The target was a YdhG-like domain-containing protein from the Terrabacteria group, possibly a single domain of it. Its site combined hydrophobic and aromatic side chains on helices and strands with loops rich in lysine and arginine. The binder was a 72-residue miniprotein.

Target sequence: MPDLPAVHAELRRRLSVHEDAFLVSDNLTDANTAASHKVDEPSPDTYVLLGAPTDRYPDGQLFASVRIGKRYVSYHLMSVYMSPEEPTISPELTRRRQGKSCFNFTRVDDALFDELADLTDRGRDLYEAEGLLRR

Starting binder: MKIYRFYIYNLDDADPDDRKPVYSETVDEETAKKIFELAKKTGVFFSFFGAYIFFVRLDGNLYYFEFEEIKQ

Co-folded model of the target and the binder:
């Protein structure tokens, strides 16, 4: 039986180093303040980092999130869309990728989590360059 | 004339050994814009660096829609 809370805790711990640059939320619905419907509820199983809205992106901007699902923990990283080239990531991390911006895990894997943390660090730099950090 | 490819992923209850979308389709710009307008009314939607993304909860599952412009 996978230990999804342990997976979530380790990903959240690594992601939380960026709390000085973003707004923290426990509800994915907060990622877009113009939404007319709830897509989620506040939950300790959901950890979200939000950038600041800009004139170009006036609805709050999701940076990253970690969420416990029914079968796996999902890590969402929106900065992947900002690169014109595919990021260089290991074949092992690629096997966890769903769509472009989501990575799913059923077990703790420190090497993959460290690789994902490096990708996230680069994503923060991209957000800073575009004025998307919170101010 | 812009062409979009969209993908639907079940974030809650997908097969952990199969990362494929539960649905995908290539649509023209007119069709994509109709879907974007519906998404703005029913989910969390945003446009980001040429991608259009939204999350919606249907029947207890969270779904992630991803649209990408196909550059010719």
């Amino acid at each position: 039986m996978p230990d999804l809370p342990a997976v979530h805790a380790e990903l959240r711990r690594r992601l939380s180093v960026h709390e000085d640059a973003f707004l923290v939320s426990d509800n994915l619905t907060d990622a877009n303040t113009a939404a007319s419907h709830k897509v989620d509820e506040p939950s300790p199983d959901t950890y979200v980092l939000l950038g600041a809205p800009t004139d170009r992106y006036p609805d709050g901007q999701l940076f990253a999130s970690v969420r416990i699902g029914k079968r796996y923990v999902s890590y969402h990283l929106m900065s992947v869309y900002m690169s014109p080239e595919e990021p260089t990531i290991s074949p092992e991390l690629t096997r966890r990728r769903q769509g472009k911006s989501c990575f799913n895990f059923t077990r703790v894997d420190d090497a993959l989590f460290d690789e994902l943390a490096d990708l996230t660090d680069r994503g923060r730099d991209l957000y800073e360059a575009e004025g998307l950090l919170r101010r | 004339m812009k062409i979009y490819r969209f993908y639907i992923y079940n974030l809650d209850d997908a097969d952990p050994d199969d990362r494929k979308p539960v649905y995908s389709e290539t649509v023209d710009e007119e069709t994509a814009k109709k879907i974007f307008e519906l998404a703005k009314k029913t989910g969390v939607f945003f446009s980001f660096f040429g991608a259009y993304i939204f999350f919606v909860r249907l029947d207890g599952n969270l779904y992630y829609f991803e649209f990408e412009e196909i550059k010719q």

All structures and outcomes below were predicted by a model, and none was checked by experiment. Each trial modified the parent, meaning the best design up to that point.

## Trial 1: E66D+E68K

Both replacements fell on the binder's fifth strand. E66 hydrogen-bonded to target Y81 and the backbone of target K100, while E68 formed a salt bridge with that lysine. The variant underperformed the parent in silico. D66 only grazed those residues, and K68 found no stable partner. Shorter reach, charge reversal beside a lysine, or both could have been responsible.

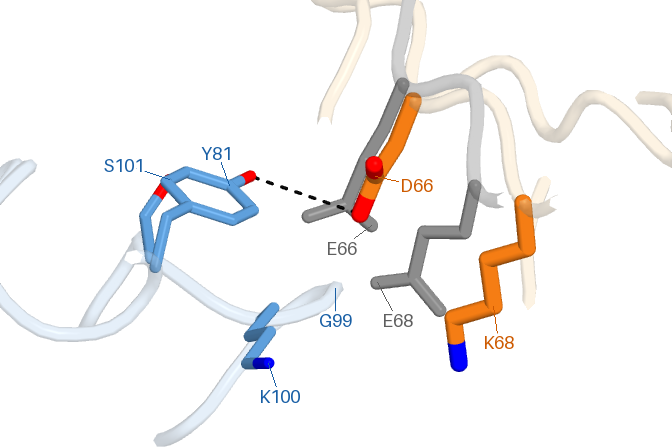
E66D+E68K near target Y81, G99, K100 and S101, with old side chains in gray, new ones in orange and target residues in blue. Throughout, dashed lines are the polar contacts of just the one model drawn; a bond that most other predictions lack is treated as absent in the text.

## Trial 2: K41G+E66K

Binder K41, in the helix, made backbone hydrogen bonds to target S36 and H37, and E66 engaged target Y81 and K100. This pair underperformed by a wide margin in silico, and the model could not place the binder reliably. K66 may have repelled target K100, or glycine may have loosened the helix.

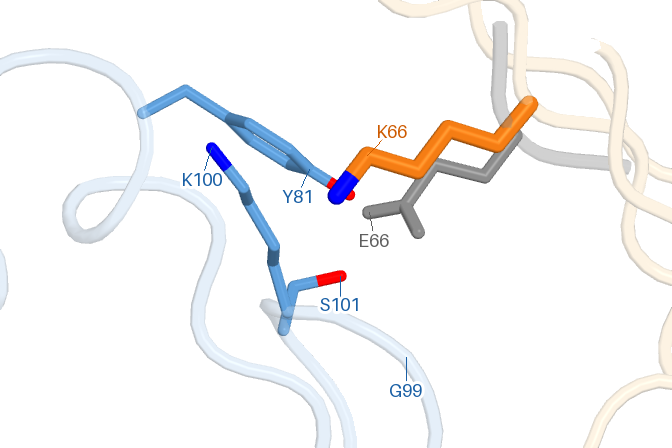
E66K laid onto the parent's pose, near target Y81, G99, K100 and S101.

## Trial 3: T42I

Binder T42, also in the helix, lightly brushed target S36 and H37. In silico, T42I outperformed the parent and was carried forward. The isoleucine only skimmed target H37 and V39, and binder K41 lost its hydrogen bond to target S36. The contacts did not explain the gain.

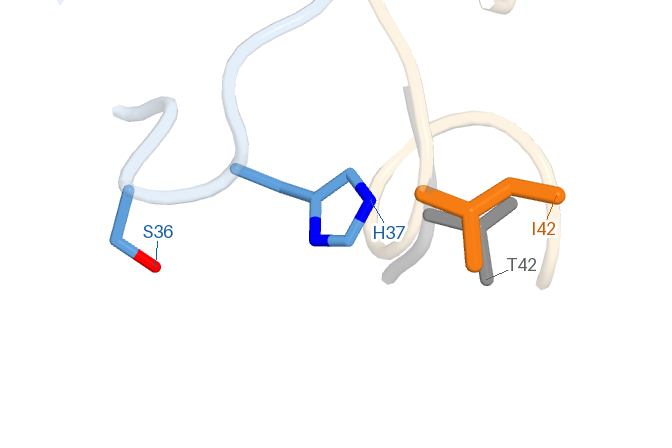
T42I beside target S36 and H37.

## Trial 4: I53Q

On the binder's fourth strand, I53 rested against target M78 and Y81. The glutamine variant underperformed in silico. Q53 kept only the tyrosine contact, and binder F46 came away from target L62. A polar amide probably suited this hydrophobic patch poorly.

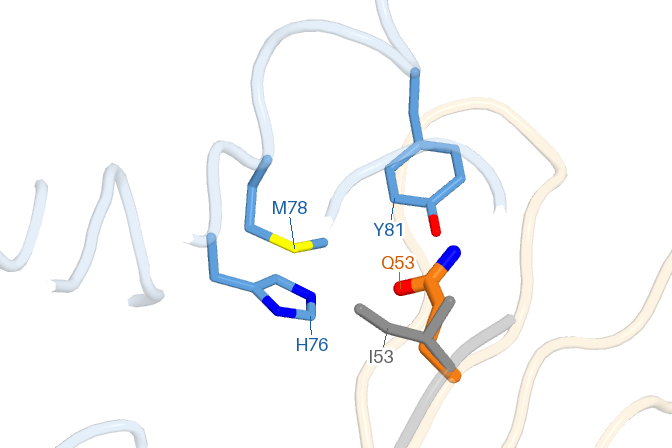
I53Q with target H76, M78 and Y81.

## Trial 5: R19P+Y64D

Binder loop residue R19 lay against target R95. Y64, on the fifth strand, packed against target H76 and hydrogen-bonded to target Y81 and S101. Together the replacements underperformed in silico. P19 touched target Q98 instead, D64 made no lasting contact, and the binder's N10 to D13 stretch rearranged its hydrogen bonds. Losing the tyrosine's ring and hydroxyl was a plausible cause, though the proline may have contributed.

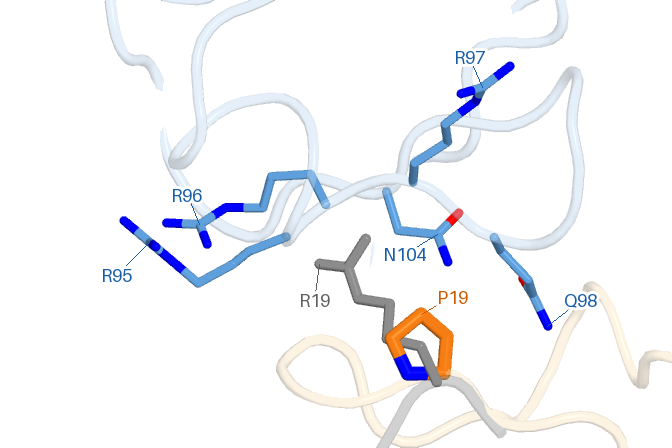
R19P near target R95, R96, R97, Q98 and N104.

## Trial 6: F46Q

F46, on the binder's third strand, sat among target A31, L62 and M78. The parent outperformed this variant in silico. Q46 hydrogen-bonded to the backbone of target A31 and L62 and still touched target M78, but binder F48 lost that methionine. The new hydrogen bonds apparently did not make up for the ring's nonpolar packing.

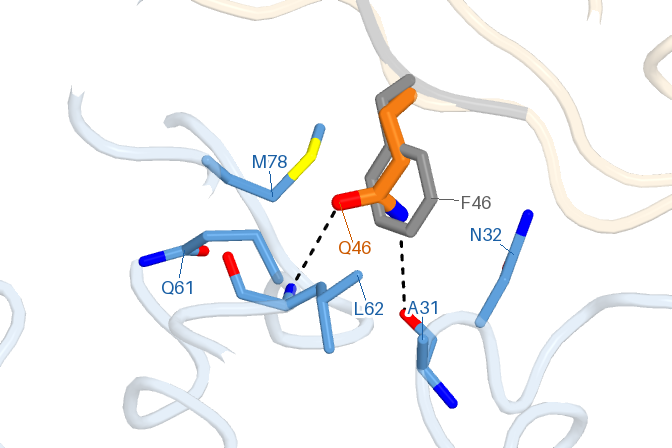
F46Q among target A31, N32, Q61, L62 and M78.

## Trial 7: F49H+E66R

Binder loop residue F49 contacted target Y57, M82 and E130, while E66 lay against target Y81, G99 and K100. The variant heavily underperformed in silico, with no trustworthy binding mode. As in trial 2, a positive charge at position 66 accompanied the loss of the pose. That suggested repulsion from target K100, although neither trial isolated it.

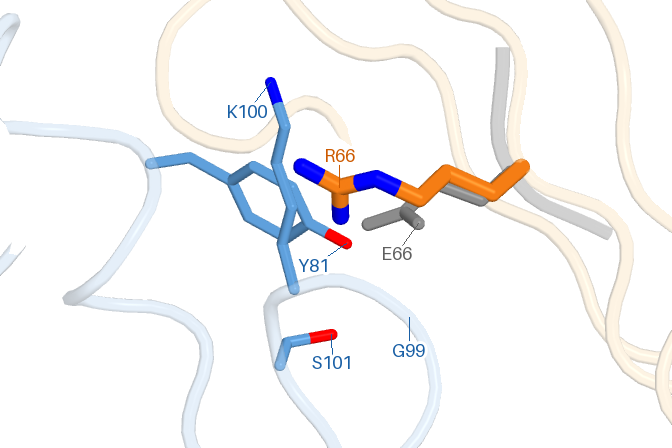
E66R superimposed on the parent's pose, with target Y81, G99, K100 and S101.

## Trial 8: R57K

Binder R57, on the fourth strand, packed against target V39 and hydrogen-bonded to its backbone. It also formed a salt bridge with target D40 and sat near the like-charged target R67. R57K roughly matched the parent in silico and was not kept. Lysine preserved all of this except the hydrogen bond, which therefore seemed dispensable.

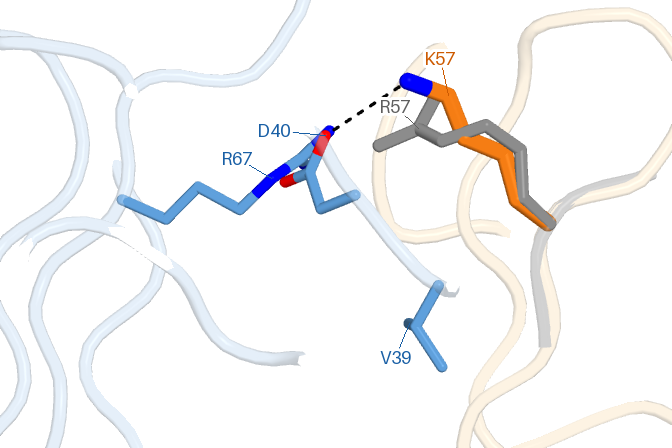
R57K near target V39, D40 and R67.

## Trial 9: S47M

S47, on the binder's third strand, made only glancing contact with target Y57. With methionine there, the design underperformed in silico. M47 made the same marginal contact, and binder R19 gained a hydrogen bond to the backbone of target R95. Neither observation accounted for the decline.

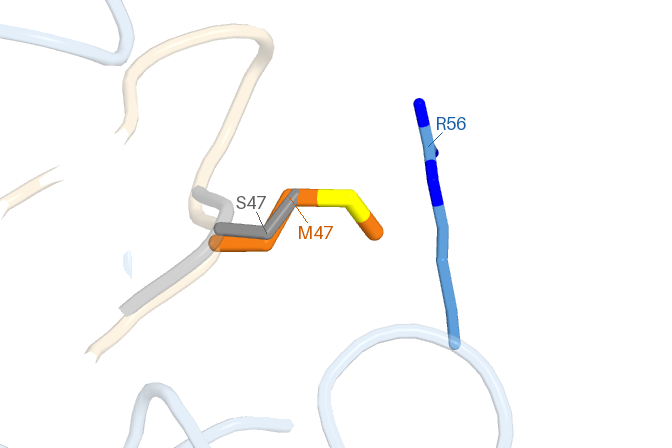
S47M beside target R56.

## Trial 10: V44N+A51R

Binder V44, on the third strand, nestled among target T29, A31, N32 and V39. A51, on the fourth, touched target Y81. In silico, the combination underperformed severely. N44 hydrogen-bonded to the backbone of target A31 and H37 but retained its packing only with target T29. R51 stayed on target Y81 while bringing positive charge near target K100. Lost packing and repulsion could each have played a part.

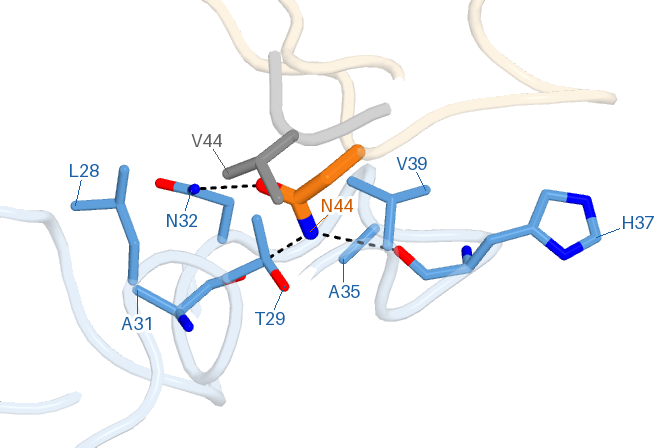
V44N among target L28, T29, A31, N32, A35, H37 and V39.

## Trial 11: E66D

Binder E66, which both packed and hydrogen-bonded around target Y81 and K100, was now shortened on its own. The variant underperformed in silico. D66 kept the charge and the hydrogen bonds but no longer packed against target Y81, G99 or K100. Glutamate's extra methylene therefore appeared to matter, and its loss may also have explained trial 1.

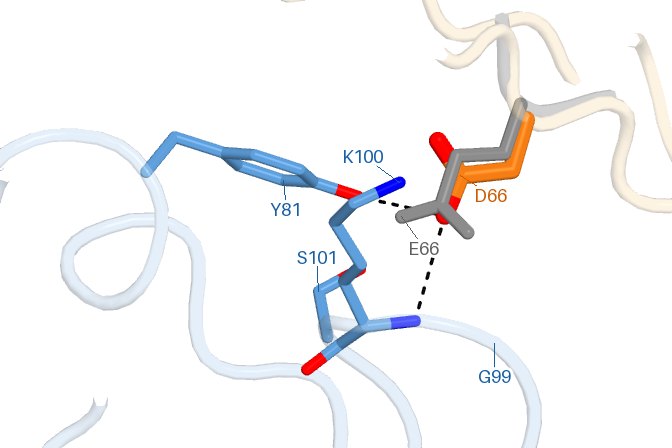
E66D with target Y81, G99, K100 and S101.

## Trial 12: R57V+Y64S

Binder R57 reached target V39 and D40, and Y64 linked target H76, Y81 and S101. These replacements underperformed the parent by far in silico. V57 scarcely reached its partners, S64 held no persistent contact, and binder E66 lost packing against target Y81 and G99. Both new side chains were probably too short, though their effects could not be separated.

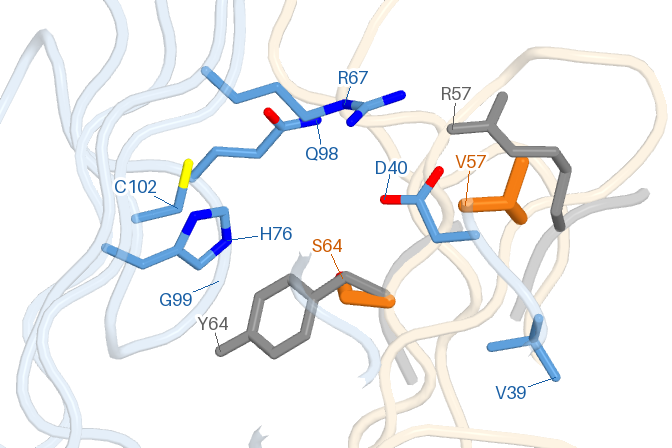
R57V+Y64S with target V39, D40, R67, H76, Q98, G99 and C102.

## Trial 13: D12Y+V44I

Binder loop residue D12 formed a salt bridge with target R67 and backbone hydrogen bonds with target K70 and R71. V44 filled the space by target T29, A31, N32 and V39. The result underperformed sharply in silico. Y12 lay against target G69 and K70 without the salt bridge, and binder N61 lost its hydrogen bond to that lysine. I44 traded target A31 for L28. Removing an acid from this basic region seemed the likelier cause, but crowding by isoleucine remained possible.

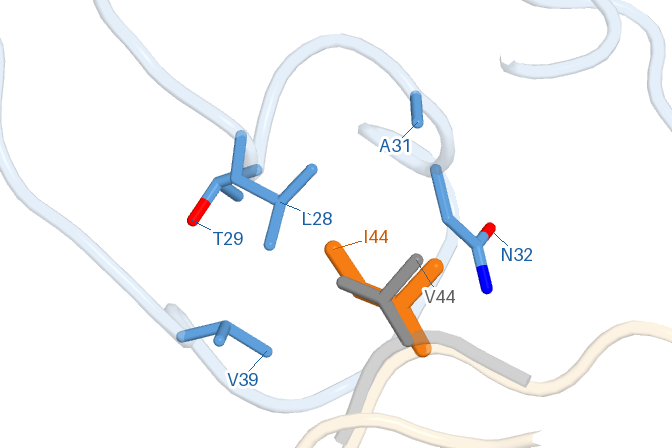
V44I among target L28, T29, A31, N32 and V39.

## Trial 14: G43Y

G43, in the loop after the binder's helix, was only just in contact with target A35 and V39. G43Y underperformed in silico. The tyrosine packed against target H37 and made a backbone hydrogen bond to target N32, but binder F48 lost target Y57, Y127 and L132. The added bulk may have shifted the binder at the expense of packing elsewhere.

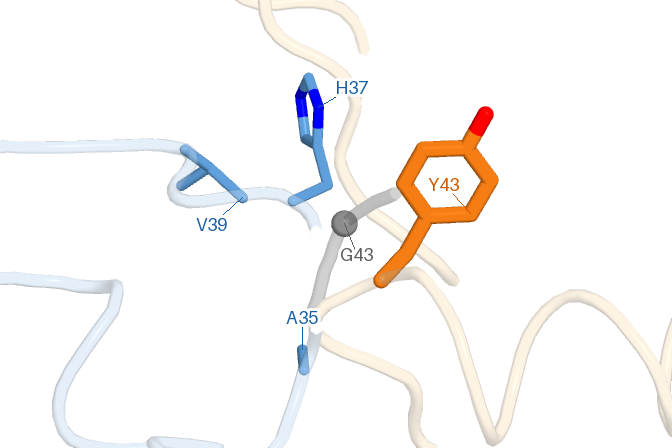
G43Y near target A35, H37 and V39.

## Trial 15: A14G+R57M

Binder loop residue A14 touched target Y72 and made a backbone hydrogen bond to target R71. R57 paired with target D40, close to target R67. This variant outperformed in silico and became the parent. G14 kept only the backbone bond, while M57 lay along target V39, D40 and E41. Methionine may have preserved reach while removing repulsion from target R67. The loop around glycine also changed its hydrogen bonds, so neither replacement could be credited alone.

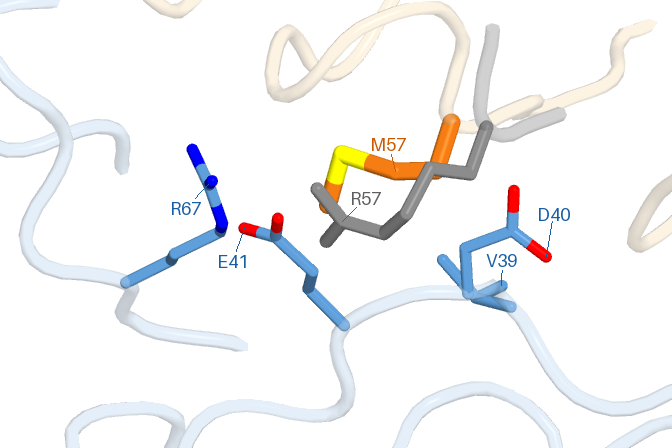
R57M with target V39, D40, E41 and R67.

## Trial 16: I53V

In the new parent, binder I53 packed against target Y81. Valine performed about equally in silico, so isoleucine stayed. V53 contacted both target M78 and Y81. Taken with I53Q, this suggested that hydrophobic character mattered more here than exact size.

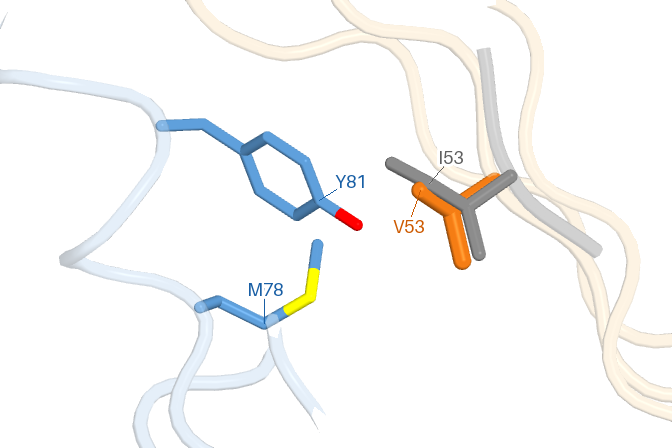
I53V against target M78 and Y81.

## Trial 17: F49P

Binder F49, in the loop between the third and fourth strands, leaned on target M82 and E130. The proline variant outperformed in silico and was adopted. P49 merely brushed target R56, Y57, Y81 and M82. Elsewhere, binder S47 gained a backbone hydrogen bond to target Q61, binder L11 reached target H76, and binder I53 regained target M78, while binder F46 and F48 lost some packing. Proline may have stiffened the turn and reseated the neighboring strands.

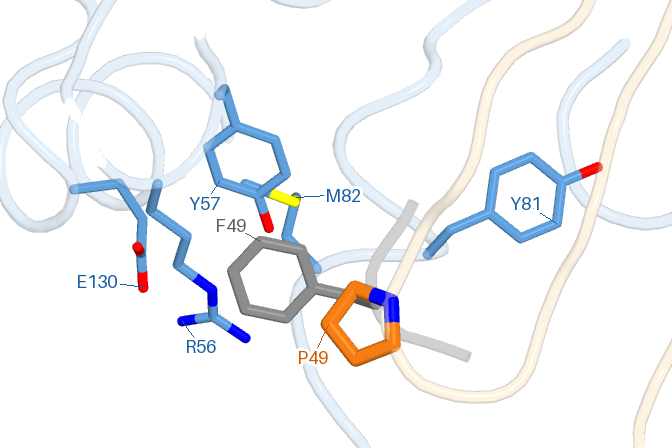
F49P near target R56, Y57, Y81, M82 and E130.

## Trial 18: E68V

Binder E68 packed against target K100 and formed a salt bridge with it. In silico, E68V was about level with the parent and was not retained. Valine kept the packing without the charge pairing, suggesting that this salt bridge contributed little.

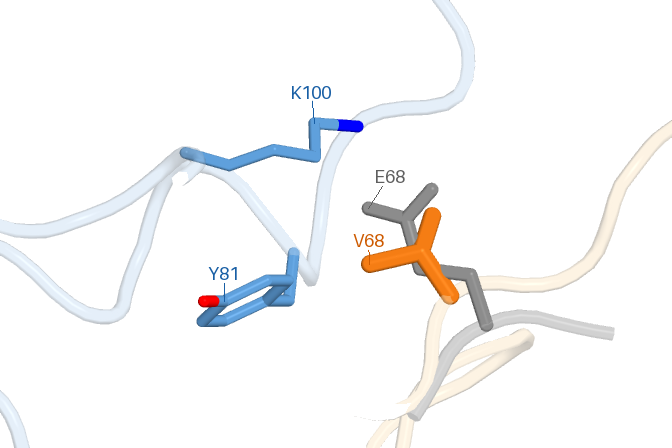
E68V beside target Y81 and K100.

## The best design

The best design came from trial 17 and carried A14G+T42I+F49P+R57M. It far outperformed the starting binder in silico, and its interface was predicted with confidence.

Final binder: MKIYRFYIYNLDDGDPDDRKPVYSETVDEETAKKIFELAKKIGVFFSFPGAYIFFVMLDGNLYYFEFEEIKQ

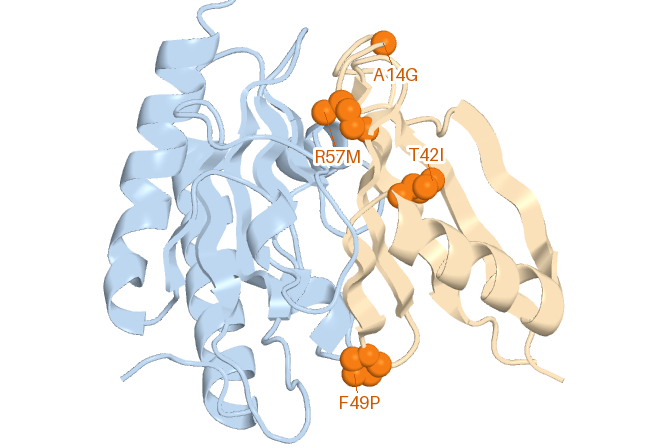
The final complex, with the target in pale blue, the binder in pale orange and side chains that differ from the start as orange spheres.

## What the target wants from a binder

The predictions favored a sheet presenting nonpolar side chains to target L28, A31, L62, M78, Y81 and M82. Binder F46, F48, I53 and F55 supplied them, with V44 beside target N32 and V39. Position 53 accepted isoleucine or valine, whereas glutamine at 46 or 53 was disfavored.

Around target Y81, K100 and S101, the models preferred glutamate at binder position 66, where even aspartate fell short. Tyrosine at 64 and an acid at 12, facing target R67, also looked important, though both were replaced only alongside other changes. Position 68 did not need its charge.

The predictions also favored isoleucine at binder position 42, proline at 49, and methionine at 57 together with glycine at 14. They argued against tyrosine at 43 and methionine at 47 and, on evidence from paired replacements only, against short side chains at 57 and 64 and positive charge at 51 or 66, near target K100.